# Mutating a minibinder against a haloacid dehalogenase

The starting design is a 92-residue minibinder that sits against a mostly helical surface of its target, a haloacid dehalogenase from Chloroflexota.

Target: MPPFDALLFDLGNTLIYFDGDRPLVFAQADAELLHHLKLAGLNLEGEAFLEDFRNRLSDYFTERESAFVEYTTAHILRTLLADWGYPQVPTGLIRSVLRAMYAVSEAHWHLEVDTIPTLSILRREGYRLGVISNASDDDNVQALVDKAGIRLYFDFIMTSASVGIRKPNPRIFSLALENWDFPPGRVAMIGDTLGADILGAKNAGLFSIWITRRADVPANRAHADTLRSDAVISSLSELLELLAQMSSWNVA

Starting design: MITKEQVIEQHKALLKRFKDKGYKLYAAKNSRGRVVGLLAISPEFAEKFDKVRKHKFNFSQLKDEDLKHVVIVHGSDEQLVGDLYVEEILIV

Here is the predicted structure of the unmutated complex.
Amino acid sequence: MPPFDALLFDLGNTLIYFDGDRPLVFAQADAELLHHLKLAGLNLEGEAFLEDFRNRLSDYFTERESAFVEYTTAHILRTLLADWGYPQVPTGLIRSVLRAMYAVSEAHWHLEVDTIPTLSILRREGYRLGVISNASDDDNVQALVDKAGIRLYFDFIMTSASVGIRKPNPRIFSLALENWDFPPGRVAMIGDTLGADILGAKNAGLFSIWITRRADVPANRAHADTLRSDAVISSLSELLELLAQMSSWNVA
Amino acid sequence: MITKEQVIEQHKALLKRFKDKGYKLYAAKNSRGRVVGLLAISPEFAEKFDKVRKHKFNFSQLKDEDLKHVVIVHGSDEQLVGDLYVEEILIV
Repeated sequence: MPPFDALLFDLGNTLIYFDGDRPLVFAQADAELLHHLKLAGLNLEGEAFLEDFRNRLSDYFTERESAFVEYTTAHILRTLLADWGYPQVPTGLIRSVLRAMYAVSEAHWHLEVDTIPTLSILRREGYRLGVISNASDDDNVQALVDKAGIRLYFDFIMTSASVGIRKPNPRIFSLALENWDFPPGRVAMIGDTLGADILGAKNAGLFSIWITRRADVPANRAHADTLRSDAVISSLSELLELLAQMSSWNVA
Repeated sequence: MITKEQVIEQHKALLKRFKDKGYKLYAAKNSRGRVVGLLAISPEFAEKFDKVRKHKFNFSQLKDEDLKHVVIVHGSDEQLVGDLYVEEILIV
């Protein structure tokens, strides 16, 4: 008997990884956003506009970490443009300029070498698969999934942007499980972020699997002594070994 | 708008845990004076970090070996980009 009916995955630093210089990439992305706004005919003082945008994003990131509520980058951009004299920018323009901005960072996200082999085997073994990602823009995540060529493995790709709730709030896991008829005890969560993925899974009654390959970061150190996942793996290849061992133990 | 005091209160248990372990605690502020992070610095690195925080501080200037002494209690990689001004938190 498989130890679980379904598996939930985080996206970033779990299935895909980022190899860019973040300050440089963010500056290039901001410049691309401004460029496309100007192409659309908006008369914006570039330096002051980008400074305001960065400041509003910084304020938003602080607020989302404190409340586990997801406002979107589109909402922030719309509010910013309204305050700059453009209060009725069409949603289509908002989407297109954000697409251009996120395309810069998308170039720096890459598939882990073991992602597709692991997902393929899990599907063949009968596991149902889903993604839960904390992200301020749903379209960006959907594009990353399509670029990586992994959409077909998953029953759903859920983002905090699409539902307004961030991990570790257990409600986002409850919402994800509404796509299935499995009780939480039959579902495992695999992710790299202790304070979101592992804490959220534990609060929602899921089995928690911490993947450490890209997890040695300052944010995880805040939880290292106080959050214990149910299992630890260093790569997605090791997930297959863990699940096989758990199936053998239950039989034996 | 969430104040520095509110952010500290929301993370009080973790901050106290690290302070009890001998870590030095800091609020990280952006150029507008807004708190964008809460940091705990291990005692082994605290003297070196205190020298750095007397000037504009940027995480990209830390070596990998120094970064291992940094704990982010609050804040994300998107918030902690660029020049930061850190202020010690003495009371939790």

The binder's third strand lies along target P218–A222, its first helix reaches target S66 and A222–T226, and its loops meet target P23, F26 and the N55–S66 helix. All structures and binding outcomes here are computed predictions, not measurements. Each trial mutates the parent sequence, the best design so far.

## Trial 1: R17K+V35R

Should R17K+V35R be considered a downgrade from the parent sequence?

Prediction: No, essentially a lateral move. In helix 1, R17 rests against target T226, which lysine only grazes. Loop residue 35 loses its backbone hydrogen bond to target T62. Binder Q10 leaves target S66, while binder I2 and V7 gain contact with target F68, perhaps compensating. The parent stays.

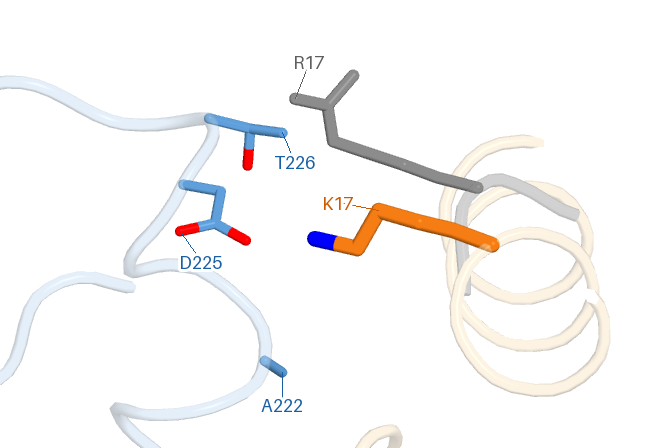
R17K, with the old side chain gray, the new one orange, and target A222, D225 and T226 blue. The close-ups each come from a single predicted structure, whose polar contacts are dashed; the discussion ignores those that don't recur across predictions.

## Trial 2: Q10R

Is Q10R a poorer binder than the parent sequence?

Prediction: No, an equivalent one. Either side chain reaches from helix 1 to touch and hydrogen-bond with target S66, so the added charge seems to offer nothing. Q10 stays.

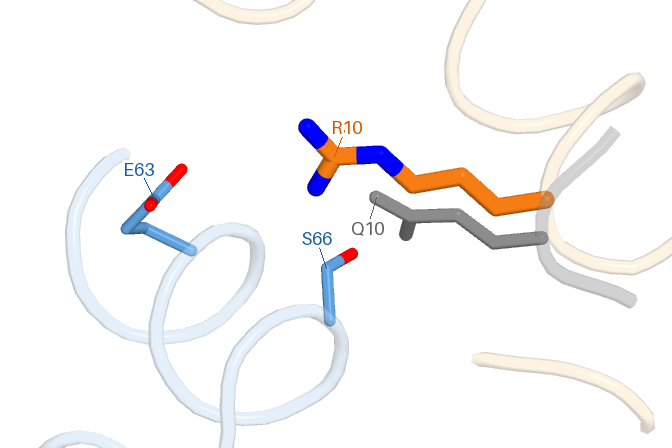
Q10R with target E63 and S66.

## Trial 3: R32K+K68Y

What does R32K+K68Y do to binding?

Prediction: It weakens binding greatly. The parent's loop residue R32 lies against target N55 and forms a salt bridge with target D59, while K68 in helix 3 merely brushes target R221. The variant cannot be placed reliably and is dropped. Lysine may poorly replace arginine's broad charged tip, but either mutation could be responsible.

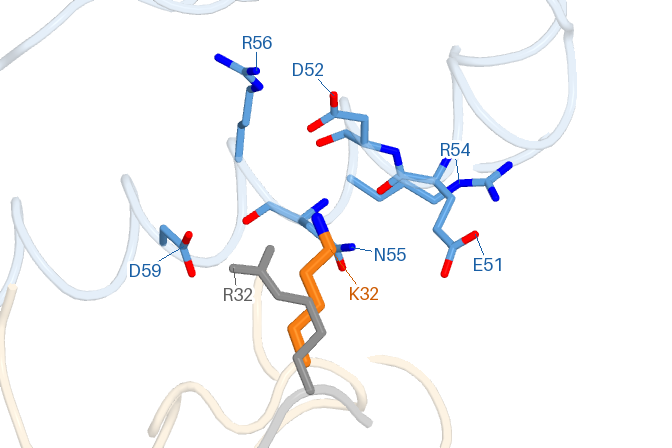
R32K laid onto the parent's pose, with target E51, D52, R54, N55, R56 and D59.

## Trial 4: V71W

Is V71W tolerated without loss of affinity?

Prediction: No, much affinity is lost. V71 in strand 3 nestles against target R221 and A222. Tryptophan leaves the binding mode uncertain, plausibly because its rings need more room. Valine stays.

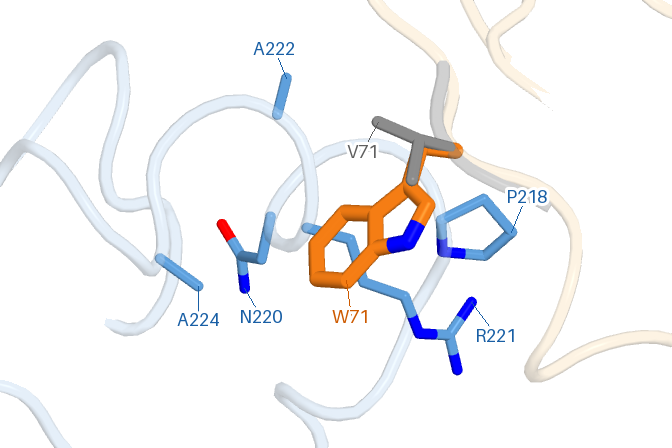
V71W laid onto the parent's pose, with target P218, N220, R221, A222 and A224.

## Trial 5: L67E

Should L67E count as a downgrade?

Prediction: No, it is a sideways step. This helix 3 position keeps its backbone hydrogen bond to target R221, and glutamate adds a salt bridge to that arginine and contact with target P218. The cost of shedding water may offset these gains. L67 stays.

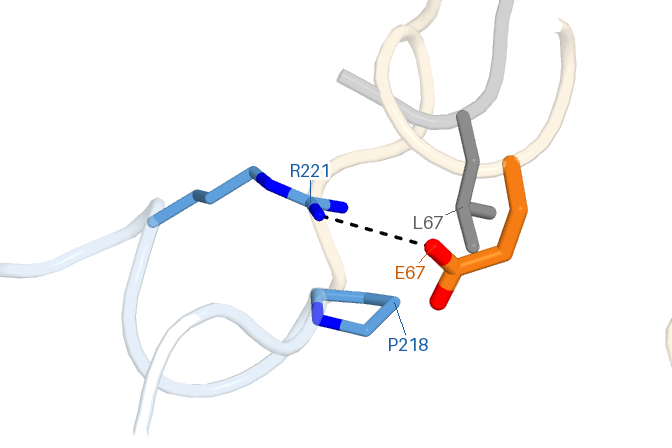
L67E with target P218 and R221.

## Trial 6: I72K

Does I72K make a poorer binder?

Prediction: Yes, a far poorer one. I72 in strand 3 covers target P218 and A219 and shares a backbone-to-backbone hydrogen bond with the proline. Lysine yields no dependable placement, suggesting that charge suits this nonpolar patch badly. It is dropped.

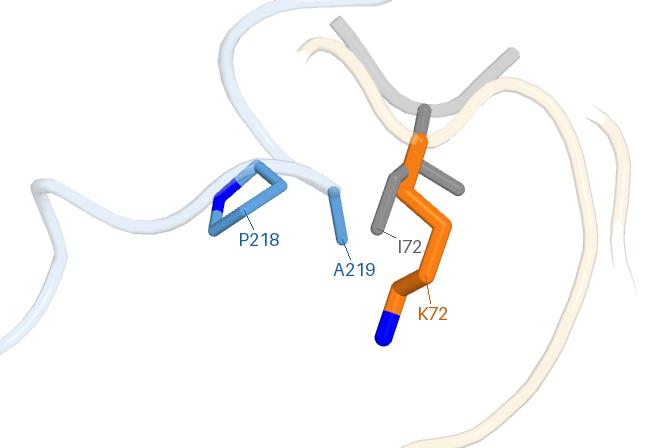
I72K with target P218 and A219.

## Trial 7: F18L+R34E

How does F18L+R34E affect binding?

Prediction: It weakens binding sharply. The parent's F18, in helix 1, leans on target A222, and its loop residue R34 forms salt bridges with target D59 and E63. The variant's position is unresolved. Glutamate probably repels those acids, though the smaller leucine may also contribute. Neither is kept.

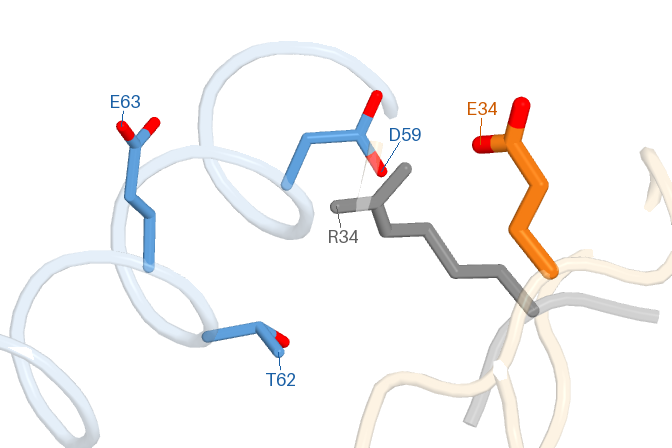
R34E with target D59, T62 and E63.

## Trial 8: K21N

Is K21N tolerated without loss of affinity?

Prediction: No, affinity falls steeply. K21 in helix 1 forms a salt bridge with target D225. Shorter, neutral asparagine cannot, which may explain why no convincing complex emerges. Lysine stays.

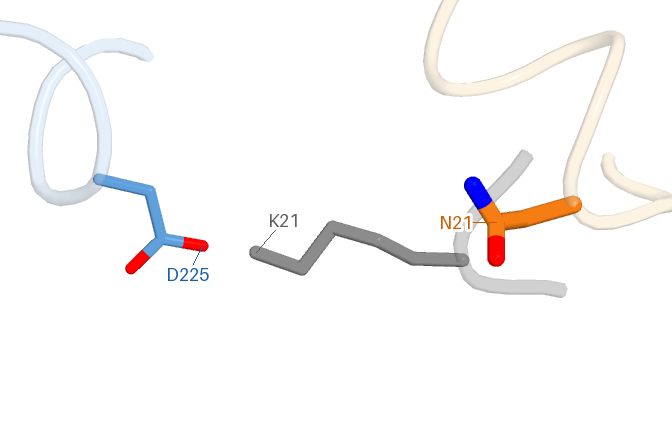
K21N with target D225.

## Trial 9: V71E

Should V71E be considered a downgrade?

Prediction: Yes, a large one. Valine fits against target R221 and A222, whereas glutamate gives no reliable arrangement despite the nearby positive charge. Together with V71W, this suggests a need for a compact, nonpolar side chain. The parent stays.

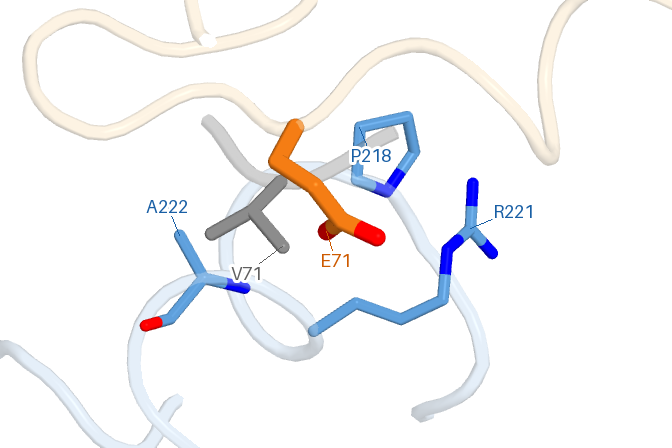
V71E with target P218, R221 and A222.

## Trial 10: V70E

Is V70E a poorer binder than the parent sequence?

Prediction: Yes, it is poorer. V70 in strand 3 touches target P218, and its backbone hydrogen-bonds to target R221. With glutamate the placement becomes doubtful, perhaps because a carboxylate matches proline's nonpolar ring poorly. V70 stays.

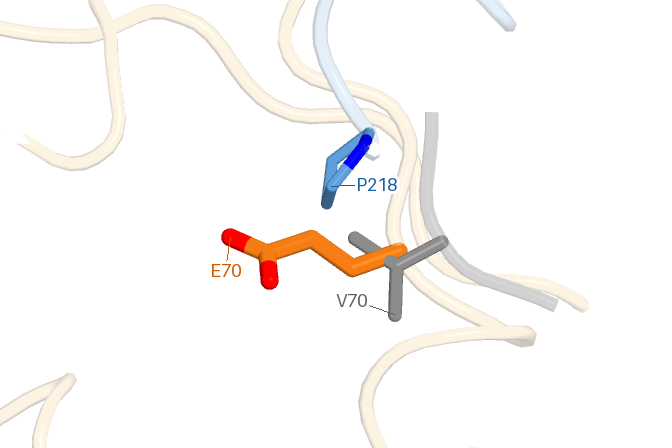
V70E with target P218.

## Trial 11: L14T

What does L14T do to binding?

Prediction: It strengthens binding greatly. L14 in helix 1 skims target A222 and H223, and threonine skims only the alanine. Binder R17 gains a hydrogen bond to the backbone of target A222, while binder Q10 loses its packing against target S66. The smaller side chain may let the helix settle better. L14T joins the parent sequence.

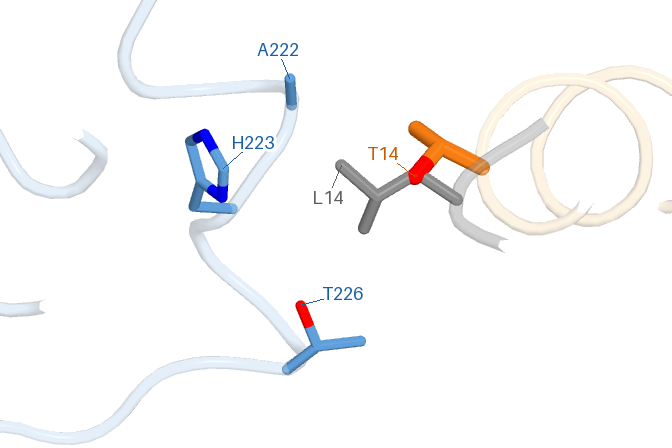
L14T with target A222, H223 and T226.

## Trial 12: V7L

Is V7L tolerated without loss of affinity?

Prediction: Yes, and affinity even improves. V7 in helix 1 has no consistent target contact, while the longer leucine just reaches target T62. Binder H74 gains a hydrogen bond to that threonine's backbone, and binder Q10 again rests on target S66. These gains apparently outweigh the hydrogen bonds lost from binder N30 and S31 to target D59 and N55. V7L is carried forward.

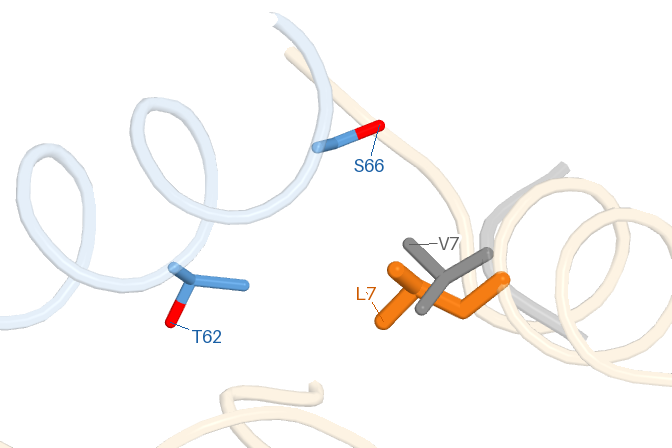
V7L with target T62 and S66.

## Trial 13: L67Y

Is L67Y a downgrade from the parent sequence?

Prediction: No, essentially a lateral move. Both residues touch target P218 and hydrogen-bond through the backbone to target R221, and binder S31 regains its bond to target N55. As with L67E, the side chain's identity seems to matter little. Leucine stays.

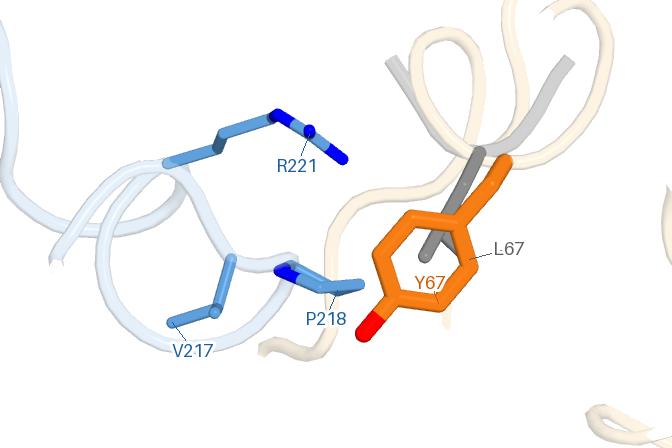
L67Y with target V217, P218 and R221.

## Trial 14: V81S

Does V81S make a poorer binder?

Prediction: Yes, a poorer one. Loop residue V81 lies against target F26, while serine makes no lasting contact, probably being too small and polar for that aromatic surface. Valine stays.

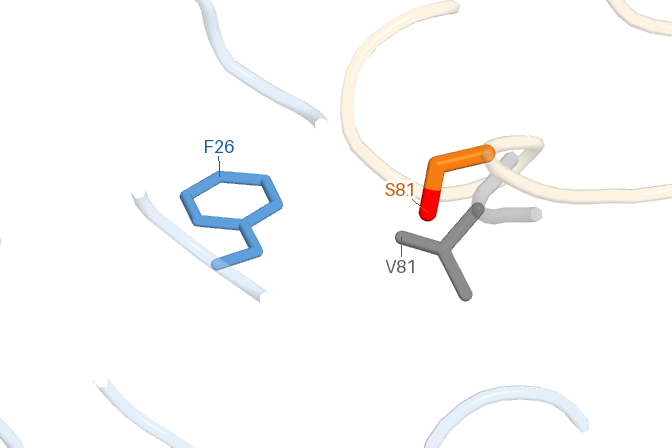
V81S with target F26.

## Trial 15: D77G

What does D77G do to binding?

Prediction: It weakens binding greatly. Neither residue at this loop position touches the target consistently, so contacts do not explain the result. Glycine might make the loop too flexible. D77 stays.

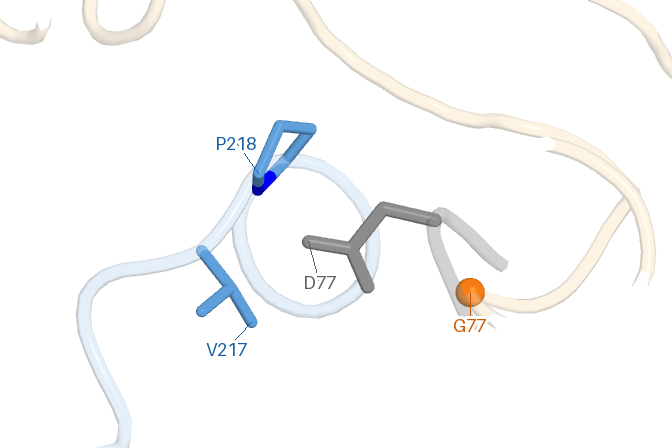
D77G with target V217 and P218.

## Trial 16: V52L+E78V

Is V52L+E78V tolerated without loss of affinity?

Prediction: Yes, and affinity even rises. Position 52 in helix 2 has no stable target contact before or after, and loop position 78 loses a glancing touch with target F26. Binder N30 gains packing against target N55 and hydrogen bonds to target S58 and D59. Binder S60, I72 and Q79 lose packing against target P23, A219 and F61, respectively. The benefit looks indirect and cannot be assigned to either mutation alone. Both are kept.

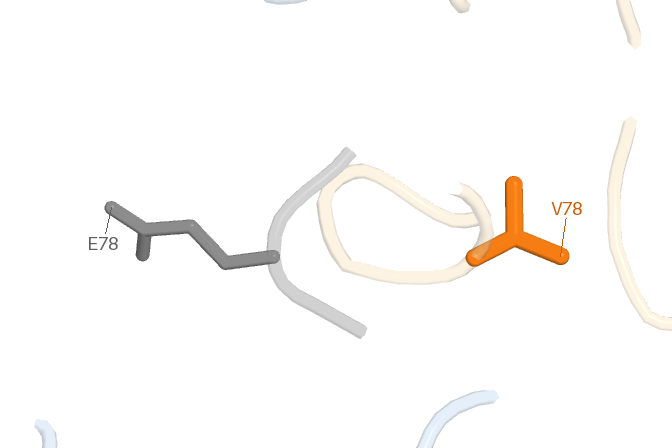
E78V, with the old binder laid onto the new pose and no target residue close enough to draw.

## What does this target want from a binder?

The best design carries V7L+L14T+V52L+E78V. It has a confidently modelled interface and is predicted to bind far better than the start.

Final design: MITKEQLIEQHKATLKRFKDKGYKLYAAKNSRGRVVGLLAISPEFAEKFDKLRKHKFNFSQLKDEDLKHVVIVHGSDVQLVGDLYVEEILIV

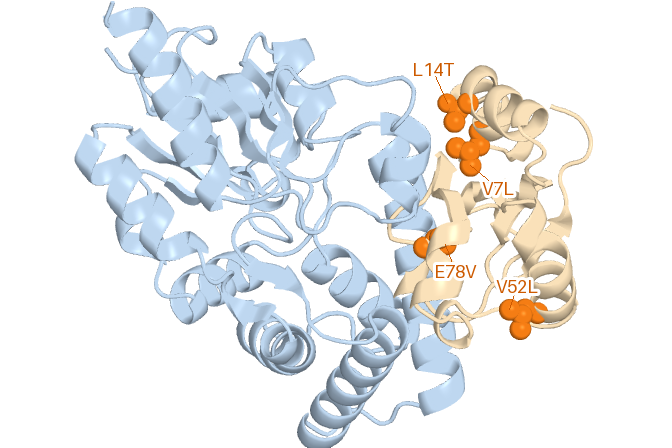
The final complex, with the target pale blue, the binder pale orange and side chains that differ from the start as orange spheres.

Along target P218–A222, the predictions favor a strand of modestly sized nonpolar residues, binder V70, V71 and I72, secured by backbone hydrogen bonds. Nearby, they prefer threonine to leucine at binder position 14. They favor positive side chains facing the target's acids: in the final model, binder K21, R32 and R34 pair with target D225, D52 and D59, respectively.

They also favor leucine at binder position 7, a nonpolar residue at 81 and aspartate at 77. In the final model, binder V81 lies against target L57, S58 and F61, and binder D77 forms a salt bridge with target R64.

Binder positions 10 and 67 accept the replacements tried without predicted gain. The predictions argue against charge at binder positions 70–72, bulk at 71, losing the charge at 21, serine at 81, glycine at 77 and, less certainly, an acid at 34.